The starting design is a 120-residue nanobody for which the calculation finds no reliable way of sitting on its target, an extradiol dioxygenase from Gammaproteobacteria. All structures and binding effects here are inferred by computation, and none has been measured.

Target sequence: MAICRVDTVSIPVSDQNQALQFYRDVLGFELIRDHAESQQTRWVQLVPKGAETTISLVKPFAGMEAGGIQGLVVQTYDIQSTHQELTGRGVALSEIITMMEGRFATFNDPDGNGWVLIESTGSMLA

Starting nanobody: EVQLVESGGGLVQAGGSLRLSCAASGFTVSGKNTYWYRQAPGKEREWVAAIYGKRYLLYADSVKGRFTISRDNSKNTVYLQMNSLKPEDTAVYYCNVKDVRFFKPKKEYWGQGTQVTVSS

Backbone model:
């Protein structure tokens, strides 16, 4: 059996409580797991409502730095409405940029991890 | 010279109030993410409050309703108003400012800390 999906993306954060409030309360992701496996290991896992691929808010592994990931991508069905909503909640979103393949905007989480918010408004020319 | 300097700590009775200040020099706090952290003896440093982006305020559950973070751009200063203080709030409080930018290394500044002691 082959690889069937991306299960989880690890997001390095400086403080899991701070990050949880951002991803859950500001971005609107659903919390699906928050429990300590040990006194040093806490699993904090979220997912956009209705999606399958999750994110995990992790303390940095060796060689990682909190806020050190760039180019994480999420999709919206309506970027204008989403941009307005998130900006109204205080997210520092870039302006919406229009490309042939669709529209996008960028933002960083509190630690500096970089996200791209995309809206695919056209089909790929195939 | 780039600095963050905290002040306003001290000894206070349980139920009392303190206002912490964090004055920045060498850079502006306007438009940057600003944070308060604290560290009690023998414990890991923990996040307390933040101003994320333009105006989104975030608070740790343990301080919600009691603490208020704010920023005065004209004085280049961040504040933490602490009300209804409890002995559990005893810690060294640190100011932190992060200038986060997409596809660029963040710039991060820390203060030296100010001691808050809450007696019963």
């Amino acid at each position: 059996m082959a690889i069937c999906r991306v299960d989880t993306v690890s997001i390095p954060v400086s403080d899991q409580n701070q990050a949880l409030q951002f991803y859950r309360d500001v971005l609107g992701f659903e919390l699906i797991r928050d429990h300590a496996e040990s006194q040093q290991t806490r699993w904090v896992q979220l997912v956009p409502k209705g999606a399958e691929t999750t994110i995990s808010l992790v303390k940095p592994f060796a060689g990682m730095e909190a806020g050190g990931i760039q180019g994480l991508v999420v999709q919206t069905y309506d970027i204008q409405s989403t941009h307005q909503e998130l900006t109204g909640r205080g997210v520092a979103l870039s302006e919406i940029i229009t490309m042939m393949e669709g529209r996008f905007a960028t933002f960083n989480d509190p630690d500096g991890n970089g996200w791209v918010l995309i809206e695919s408004t056209g089909s790929m020319l195939a | 010279e780039v600095q963050l300097v905290e002040s306003g700590g001290g000894l206070v009775q349980a139920g009392g109030s303190l206002r912490l200040s964090c004055a920045a020099s060498g850079f502006t706090v306007s438009g940057k993410n600003t944070y308060w952290y604290r560290q009690a003896p023998g414990k890991e440093r923990e996040w307390v409050a933040a101003i994320y982006g333009k105006r989104y305020l975030l608070y740790a559950d343990s301080v919600k309703g009691r603490f208020t973070i704010s920023r005065d751009n004209s004085k280049n200063t961040v504040y933490l108003q602490m009300n209804s203080l409890k002995p559990e709030d005893t810690a060294v409080y640190y100011c932190n400012v992060k200038d986060v930018r997409f596809f660029k290394p963040k710039k991060e500044y820390w203060g030296q800390g100010t001691q808050v002691t809450v007696s019963s």

Numbering runs sequentially along each chain rather than following an antibody scheme. Every swap is in the nanobody, and each mutant is made from and compared with the template, the best design so far.

## Mutant 1

What happens with Tyr35→Asp in CDR1, Leu58→Phe in CDR2 and Lys106→Tyr in CDR3? The calculation disfavors the combination. It adds a negative charge, removes a positive one and relocates aromatic bulk, but neither design docks convincingly, so contacts cannot explain the difference. The template stays.

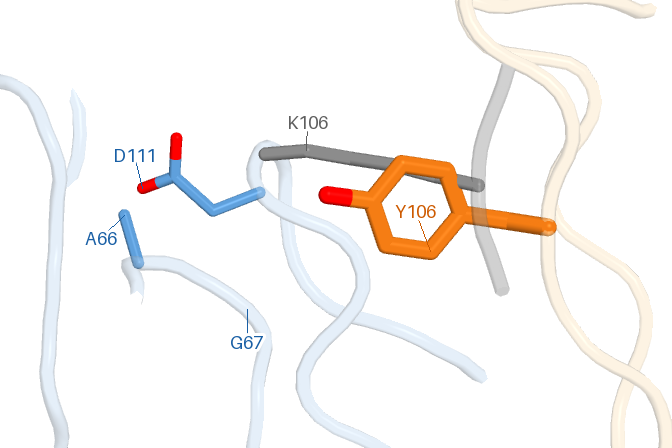
Lys106→Tyr with target Ala66, Gly67 and Asp111; close-ups show the old side chain in gray, the new in orange and target residues in blue. In every panel, a dashed line is a polar contact in that particular model; the description keeps to bonds found in a majority of the models.

## Mutant 2

How does Thr34→Ser in CDR1 fare with Val100→Phe and Arg101→Glu in CDR3? Together they are predicted to improve binding. A credible pose appears, with Phe100 lying against target Asn108, Pro110, Asp111 and Gly112, while Ser34 and Glu101 have no stable partners. A broad ring plausibly covers this turn better than valine, though its share of the gain is not isolated. All three swaps enter the template.

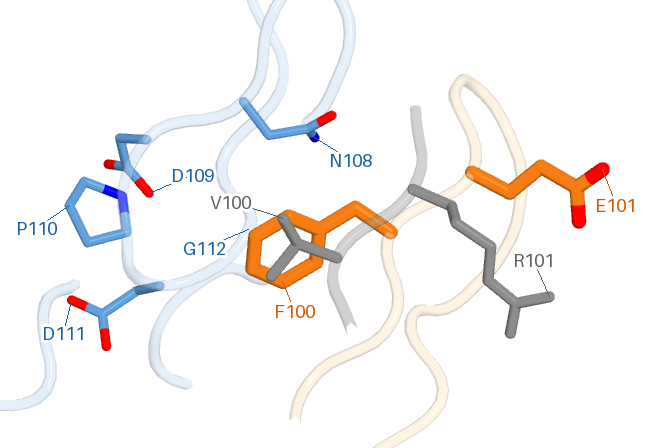
Val100→Phe and Arg101→Glu with target residues Asn108 through Gly112.

## Mutant 3

What do Val29→Ile in CDR1 and Leu58→Ile in CDR2 do? They are predicted to impair binding, and the template is retained. Val29 has no lasting target contact and Leu58 only grazes target Gln21, yet the mutant's pose becomes uncertain. Isoleucine branches close to the backbone and may disturb either loop, but the contacts say little.

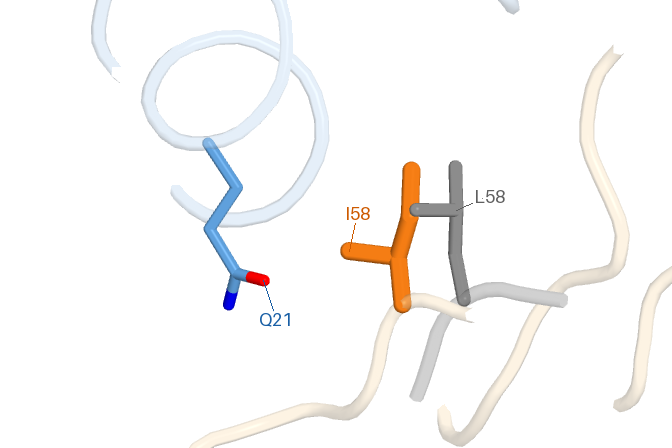
Leu58→Ile beside target Gln21.

## Mutant 4

How does the calculation judge Tyr52→Ser in CDR2 with Phe103→Met in CDR3? It strongly disfavors them, and no dependable pose remains. In the template, Tyr52 rests on target Phe22 and Pro110 and hydrogen-bonds to the backbone of Asn108, whereas Phe103 merely brushes target Gln70. Serine lacks both tyrosine's ring and its reach, making it the likelier cause.

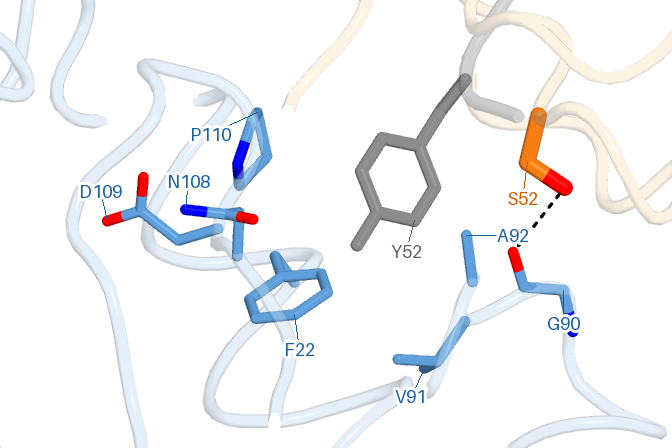
Tyr52→Ser with target Phe22, Gly90, Val91, Asn108 and Pro110.

## Mutant 5

What follows from Phe100→Trp and Phe102→Leu, both in CDR3? The pair is predicted to impair binding severely. The template's Phe100 covers the turn around target Pro110, and Phe102 lies on target Thr106, Gly114, Trp115 and Val116. The mutant cannot be placed reliably. Tryptophan may be too bulky or leucine may cover too little; this pair cannot separate the two.

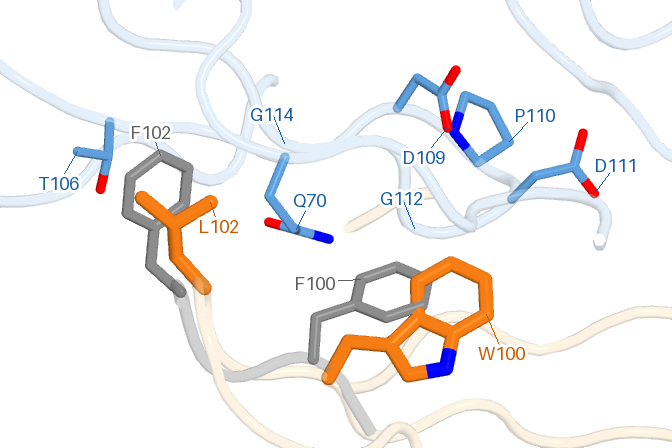
Phe100→Trp and Phe102→Leu with target Thr106, Pro110, Asp111, Gly112 and Gly114.

## Mutant 6

What is the effect of Asn33→Ser in CDR1 and Lys54→Gly in CDR2? The calculation strongly favors them, and both join the template. Neither position holds a steady target contact before or after, so direct contacts do not explain the gain. Glycine permits backbone angles that lysine resists, which might help CDR2 settle.

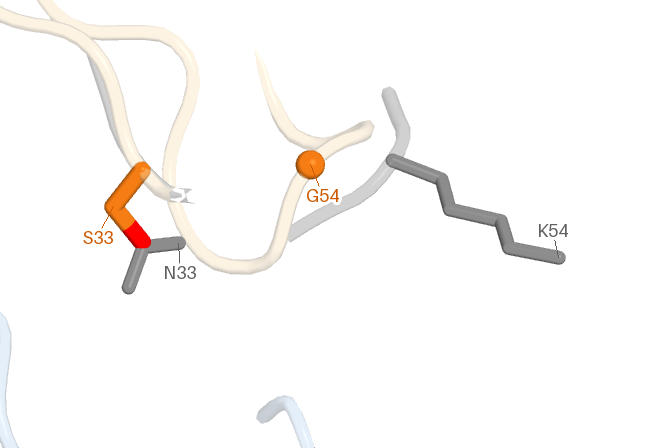
Lys54→Gly and Asn33→Ser, with no target residue near enough to draw.

## Mutant 7

Where do Leu58→Met in CDR2 and Phe102→Leu in CDR3 lead? They are predicted to improve binding, and this mutant becomes the template. Where Leu58 only skims target Gln21, Met58 nestles against Gln21, Phe22 and Pro110, and framework Trp47 also gains contact with Gln21. Methionine's long, flexible chain seems suited to this space between helix and loop. Leu102 gives up the phenylalanine's contacts, suggesting that they are dispensable and that Trp100 was the larger problem in mutant 5.

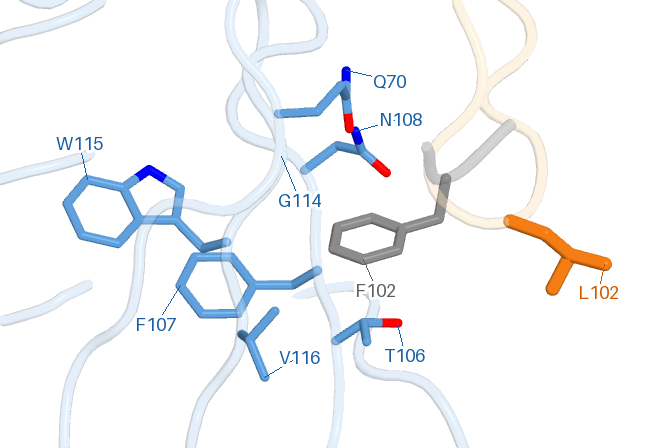
Phe102→Leu with target Thr106, Gly114, Trp115 and Val116.

## Mutant 8

What comes of Tyr35→Phe in CDR1, Tyr59→Arg in CDR2 and Phe100→Val in CDR3? This set is disfavored by the calculation. Phe35 touches target Gln18 and Pro110 but lacks the hydroxyl for Tyr35's hydrogen bond to the Pro110 backbone. Val100 keeps target Asn108 and Gly112 but loses Asp111. Arg59 preserves a hydrogen bond to target Gln21, made through the nanobody's backbone. The losses apparently outweigh new contacts from Tyr52 to target Asp109 and Leu102 to target Gly114.

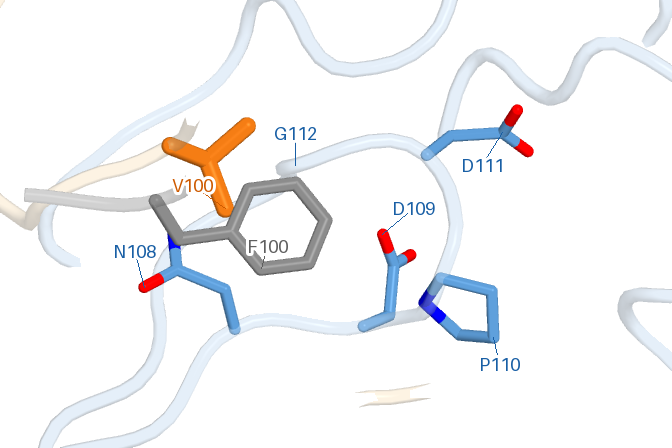
Phe100→Val with target residues Asn108 through Gly112.

## Mutant 9

How do Gly54→Pro and Met58→Ile in CDR2 combine with Leu102→Phe in CDR3? Predicted binding is greatly impaired. Ile58 barely reaches target Gln18 and Gln21, giving up methionine's hold on Phe22 and Pro110. Pro54 makes no steady contact, but its rigidity may reshape CDR2, where Tyr56 loses target Arg89. Phe102 gains target Thr106, Phe100 gains Pro110 and Phe103 gains Gln70, evidently without compensating.

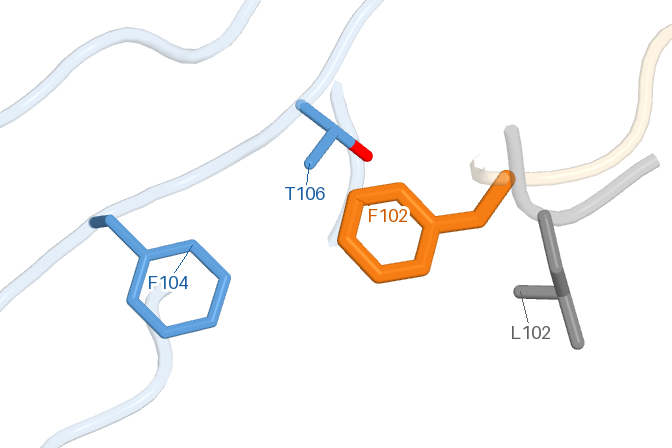
Leu102→Phe with target Phe104 and Thr106.

## Mutant 10

What about Val29→Ile in CDR1, Met58→Ile in CDR2 and Phe100→Tyr in CDR3? The calculation heavily disfavors this mutant and finds no trustworthy pose. Val29 has no steady partner, but the other swaps alter residues that press on the target. Isoleucine has already appeared at 58 in disfavored mutants, and tyrosine's hydroxyl might crowd the turn at target Asp111. No single swap can be blamed.

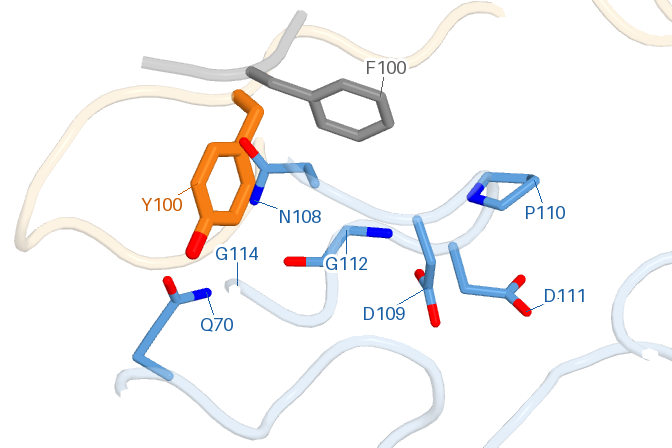
Phe100→Tyr, laid onto the earlier design's pose, with target Asn108, Asp111 and Gly112.

## Mutant 11

What results from Tyr56→Phe in CDR2 and Lys98→Val in CDR3? They are predicted to impair binding sharply. Tyr56 spans target Val26, Arg89 and Gly90, while Phe56 keeps only Val26. Val98 loses lysine's contact with target Asp111, along with a positive charge that probably complements it. Elsewhere, framework Tyr37 loses its hydrogen bond to target Ser14, and Met58 trades target Gln21 and Phe22 for Gln18, suggesting a wider shift.

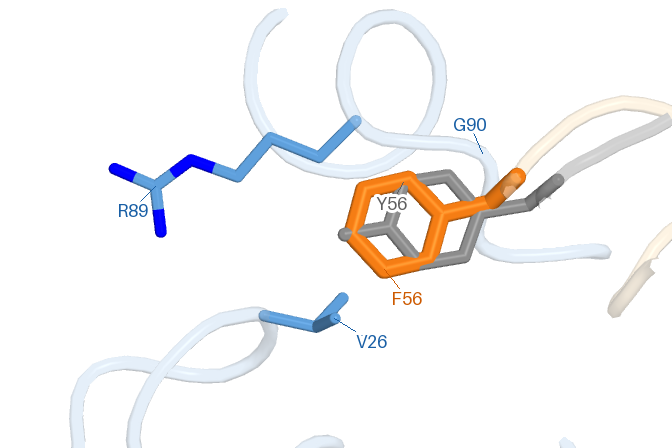
Tyr56→Phe with target Val26, Arg89 and Gly90.

## Mutant 12

How do Tyr35→Trp in CDR1, Tyr59→Thr in CDR2 and Phe103→Met in CDR3 fare? They are strongly disfavored by the calculation. Trp35 meets target Gln18 and Pro110 but, like Phe35, misses the hydrogen bond to the Pro110 backbone. Thr59 keeps the backbone bond to target Gln21, and Met103 loses the ring's contact with target Thr106. Met58 slips off target Pro110, although Phe100 gains it and Tyr52 gains Asp109. Extra bulk at 35 seems a poor substitute for a well-placed hydroxyl.

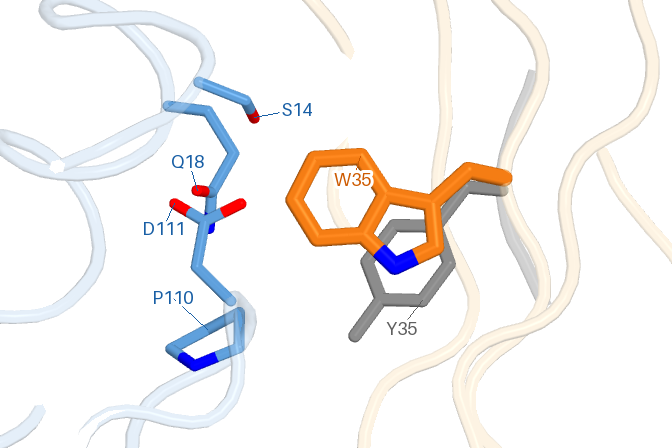
Tyr35→Trp with target Ser14, Gln18, Pro110 and Asp111.

## Mutant 13

What do Lys98→Arg and Phe100→Val in CDR3 bring? The calculation predicts that they impair binding substantially. Arg98 turns lysine's simple contact with target Asp111 into a salt bridge and hydrogen-bonds to the Pro110 backbone, while Val100 again loses Asp111. Tyr52 gains target Asp109 and Met58 gains Gln18. The new polar bonds may not repay the lost ring and the cost of shedding water, though arginine is never tested alone.

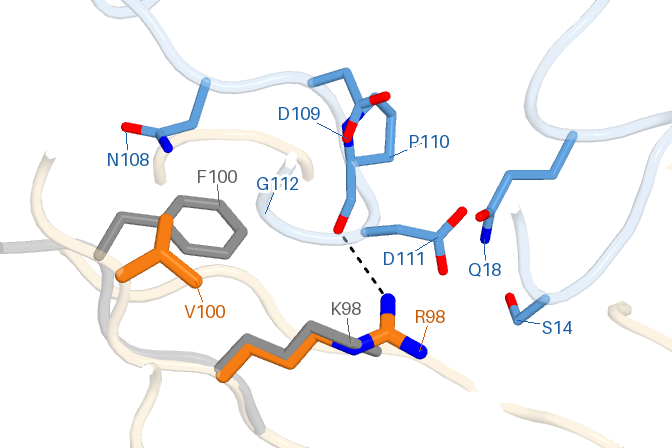
Phe100→Val and Lys98→Arg with target Asn108, Pro110, Asp111 and Gly112.

## Mutant 14

What happens when Tyr52→Trp and Tyr59→Ser in CDR2 accompany Lys106→Trp in CDR3? The trio is heavily disfavored by the calculation, and its placement is uncertain. The template's Tyr52 fits among target Phe22, Gly90, Val91 and Pro110 and bonds to the Asn108 backbone. The nanobody's Lys106 hydrogen-bonds to the backbone of target Ala66 and Asp111. Tryptophan is unlikely to reproduce either arrangement, whereas serine could in principle keep position 59's backbone bond to target Gln21.

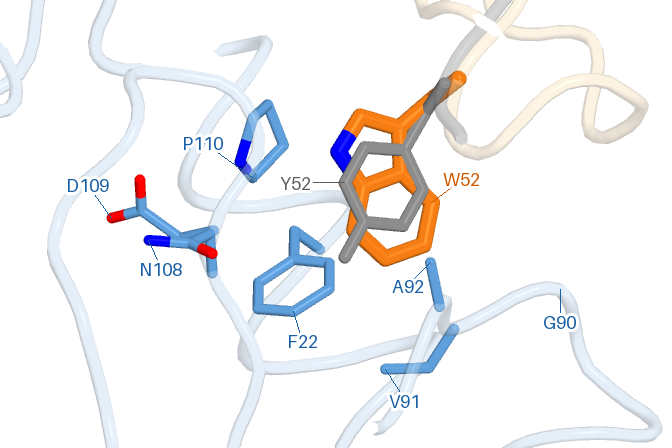
Tyr52→Trp with target Phe22, Gly90, Val91, Asn108 and Pro110.

## Mutant 15

How does Tyr52→Trp in CDR2 fare alongside Phe103→Leu in CDR3? Again, predicted binding is badly impaired. Trp52 keeps tyrosine's packing partners and adds target Asp109, but loses the hydrogen bond to the Asn108 backbone. Leu103 exchanges contact with target Thr106 for a backbone hydrogen bond to Gln70, and Phe100 gains target Pro110. Wider contact does not appear to replace tyrosine's hydroxyl, although the lost ring at 103 may also matter.

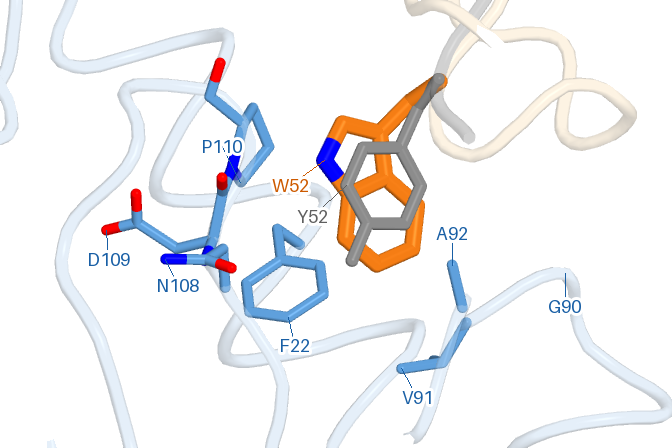
Tyr52→Trp amid target Phe22, Gly90, Val91, Asp109 and Pro110.

## What this target wants

The best design is mutant 7, which carries Asn33→Ser, Thr34→Ser, Lys54→Gly, Leu58→Met, Val100→Phe, Arg101→Glu and Phe102→Leu. It is predicted to bind far better than the start, with a confidently modelled interface.

Final nanobody: EVQLVESGGGLVQAGGSLRLSCAASGFTVSGKSSYWYRQAPGKEREWVAAIYGGRYLMYADSVKGRFTISRDNSKNTVYLQMNSLKPEDTAVYYCNVKDFELFKPKKEYWGQGTQVTVSS

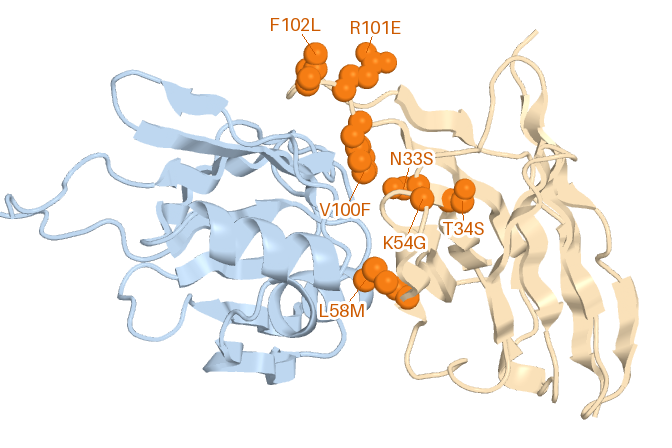
The final complex, with the target in pale blue, the nanobody in pale orange and side chains that differ from the start as orange spheres.

The predictions favor surrounding the target's Asn108–Gly112 turn and the neighboring Gln21–Phe22 helix. At nanobody positions 35 and 52, they favor tyrosines, which pair ring packing with hydrogen bonds to the target backbone. They also favor flexible methionine at 58, phenylalanine at 100 over the turn and at 103 on target Thr106, tyrosine at 56 across target Val26, Arg89 and Gly90, and lysines at 98 and 106 near target Asp111. Small residues at 33 and 54 accompany a large predicted gain without steady contacts.

Several supporting contacts go untested: framework Tyr37 with target Ser14, Glu44 in a salt bridge with target Lys59, Trp47 with target Asp15, Asn17, Gln18 and Gln21, and CDR2 Arg55 with the target Thr87 backbone.

The predictions argue against replacing the tyrosines at 35, 52 and 56, putting isoleucine at 58 or proline at 54, and shrinking or enlarging Phe100. Because every mutant combines swaps, these preferences for individual positions remain inferences.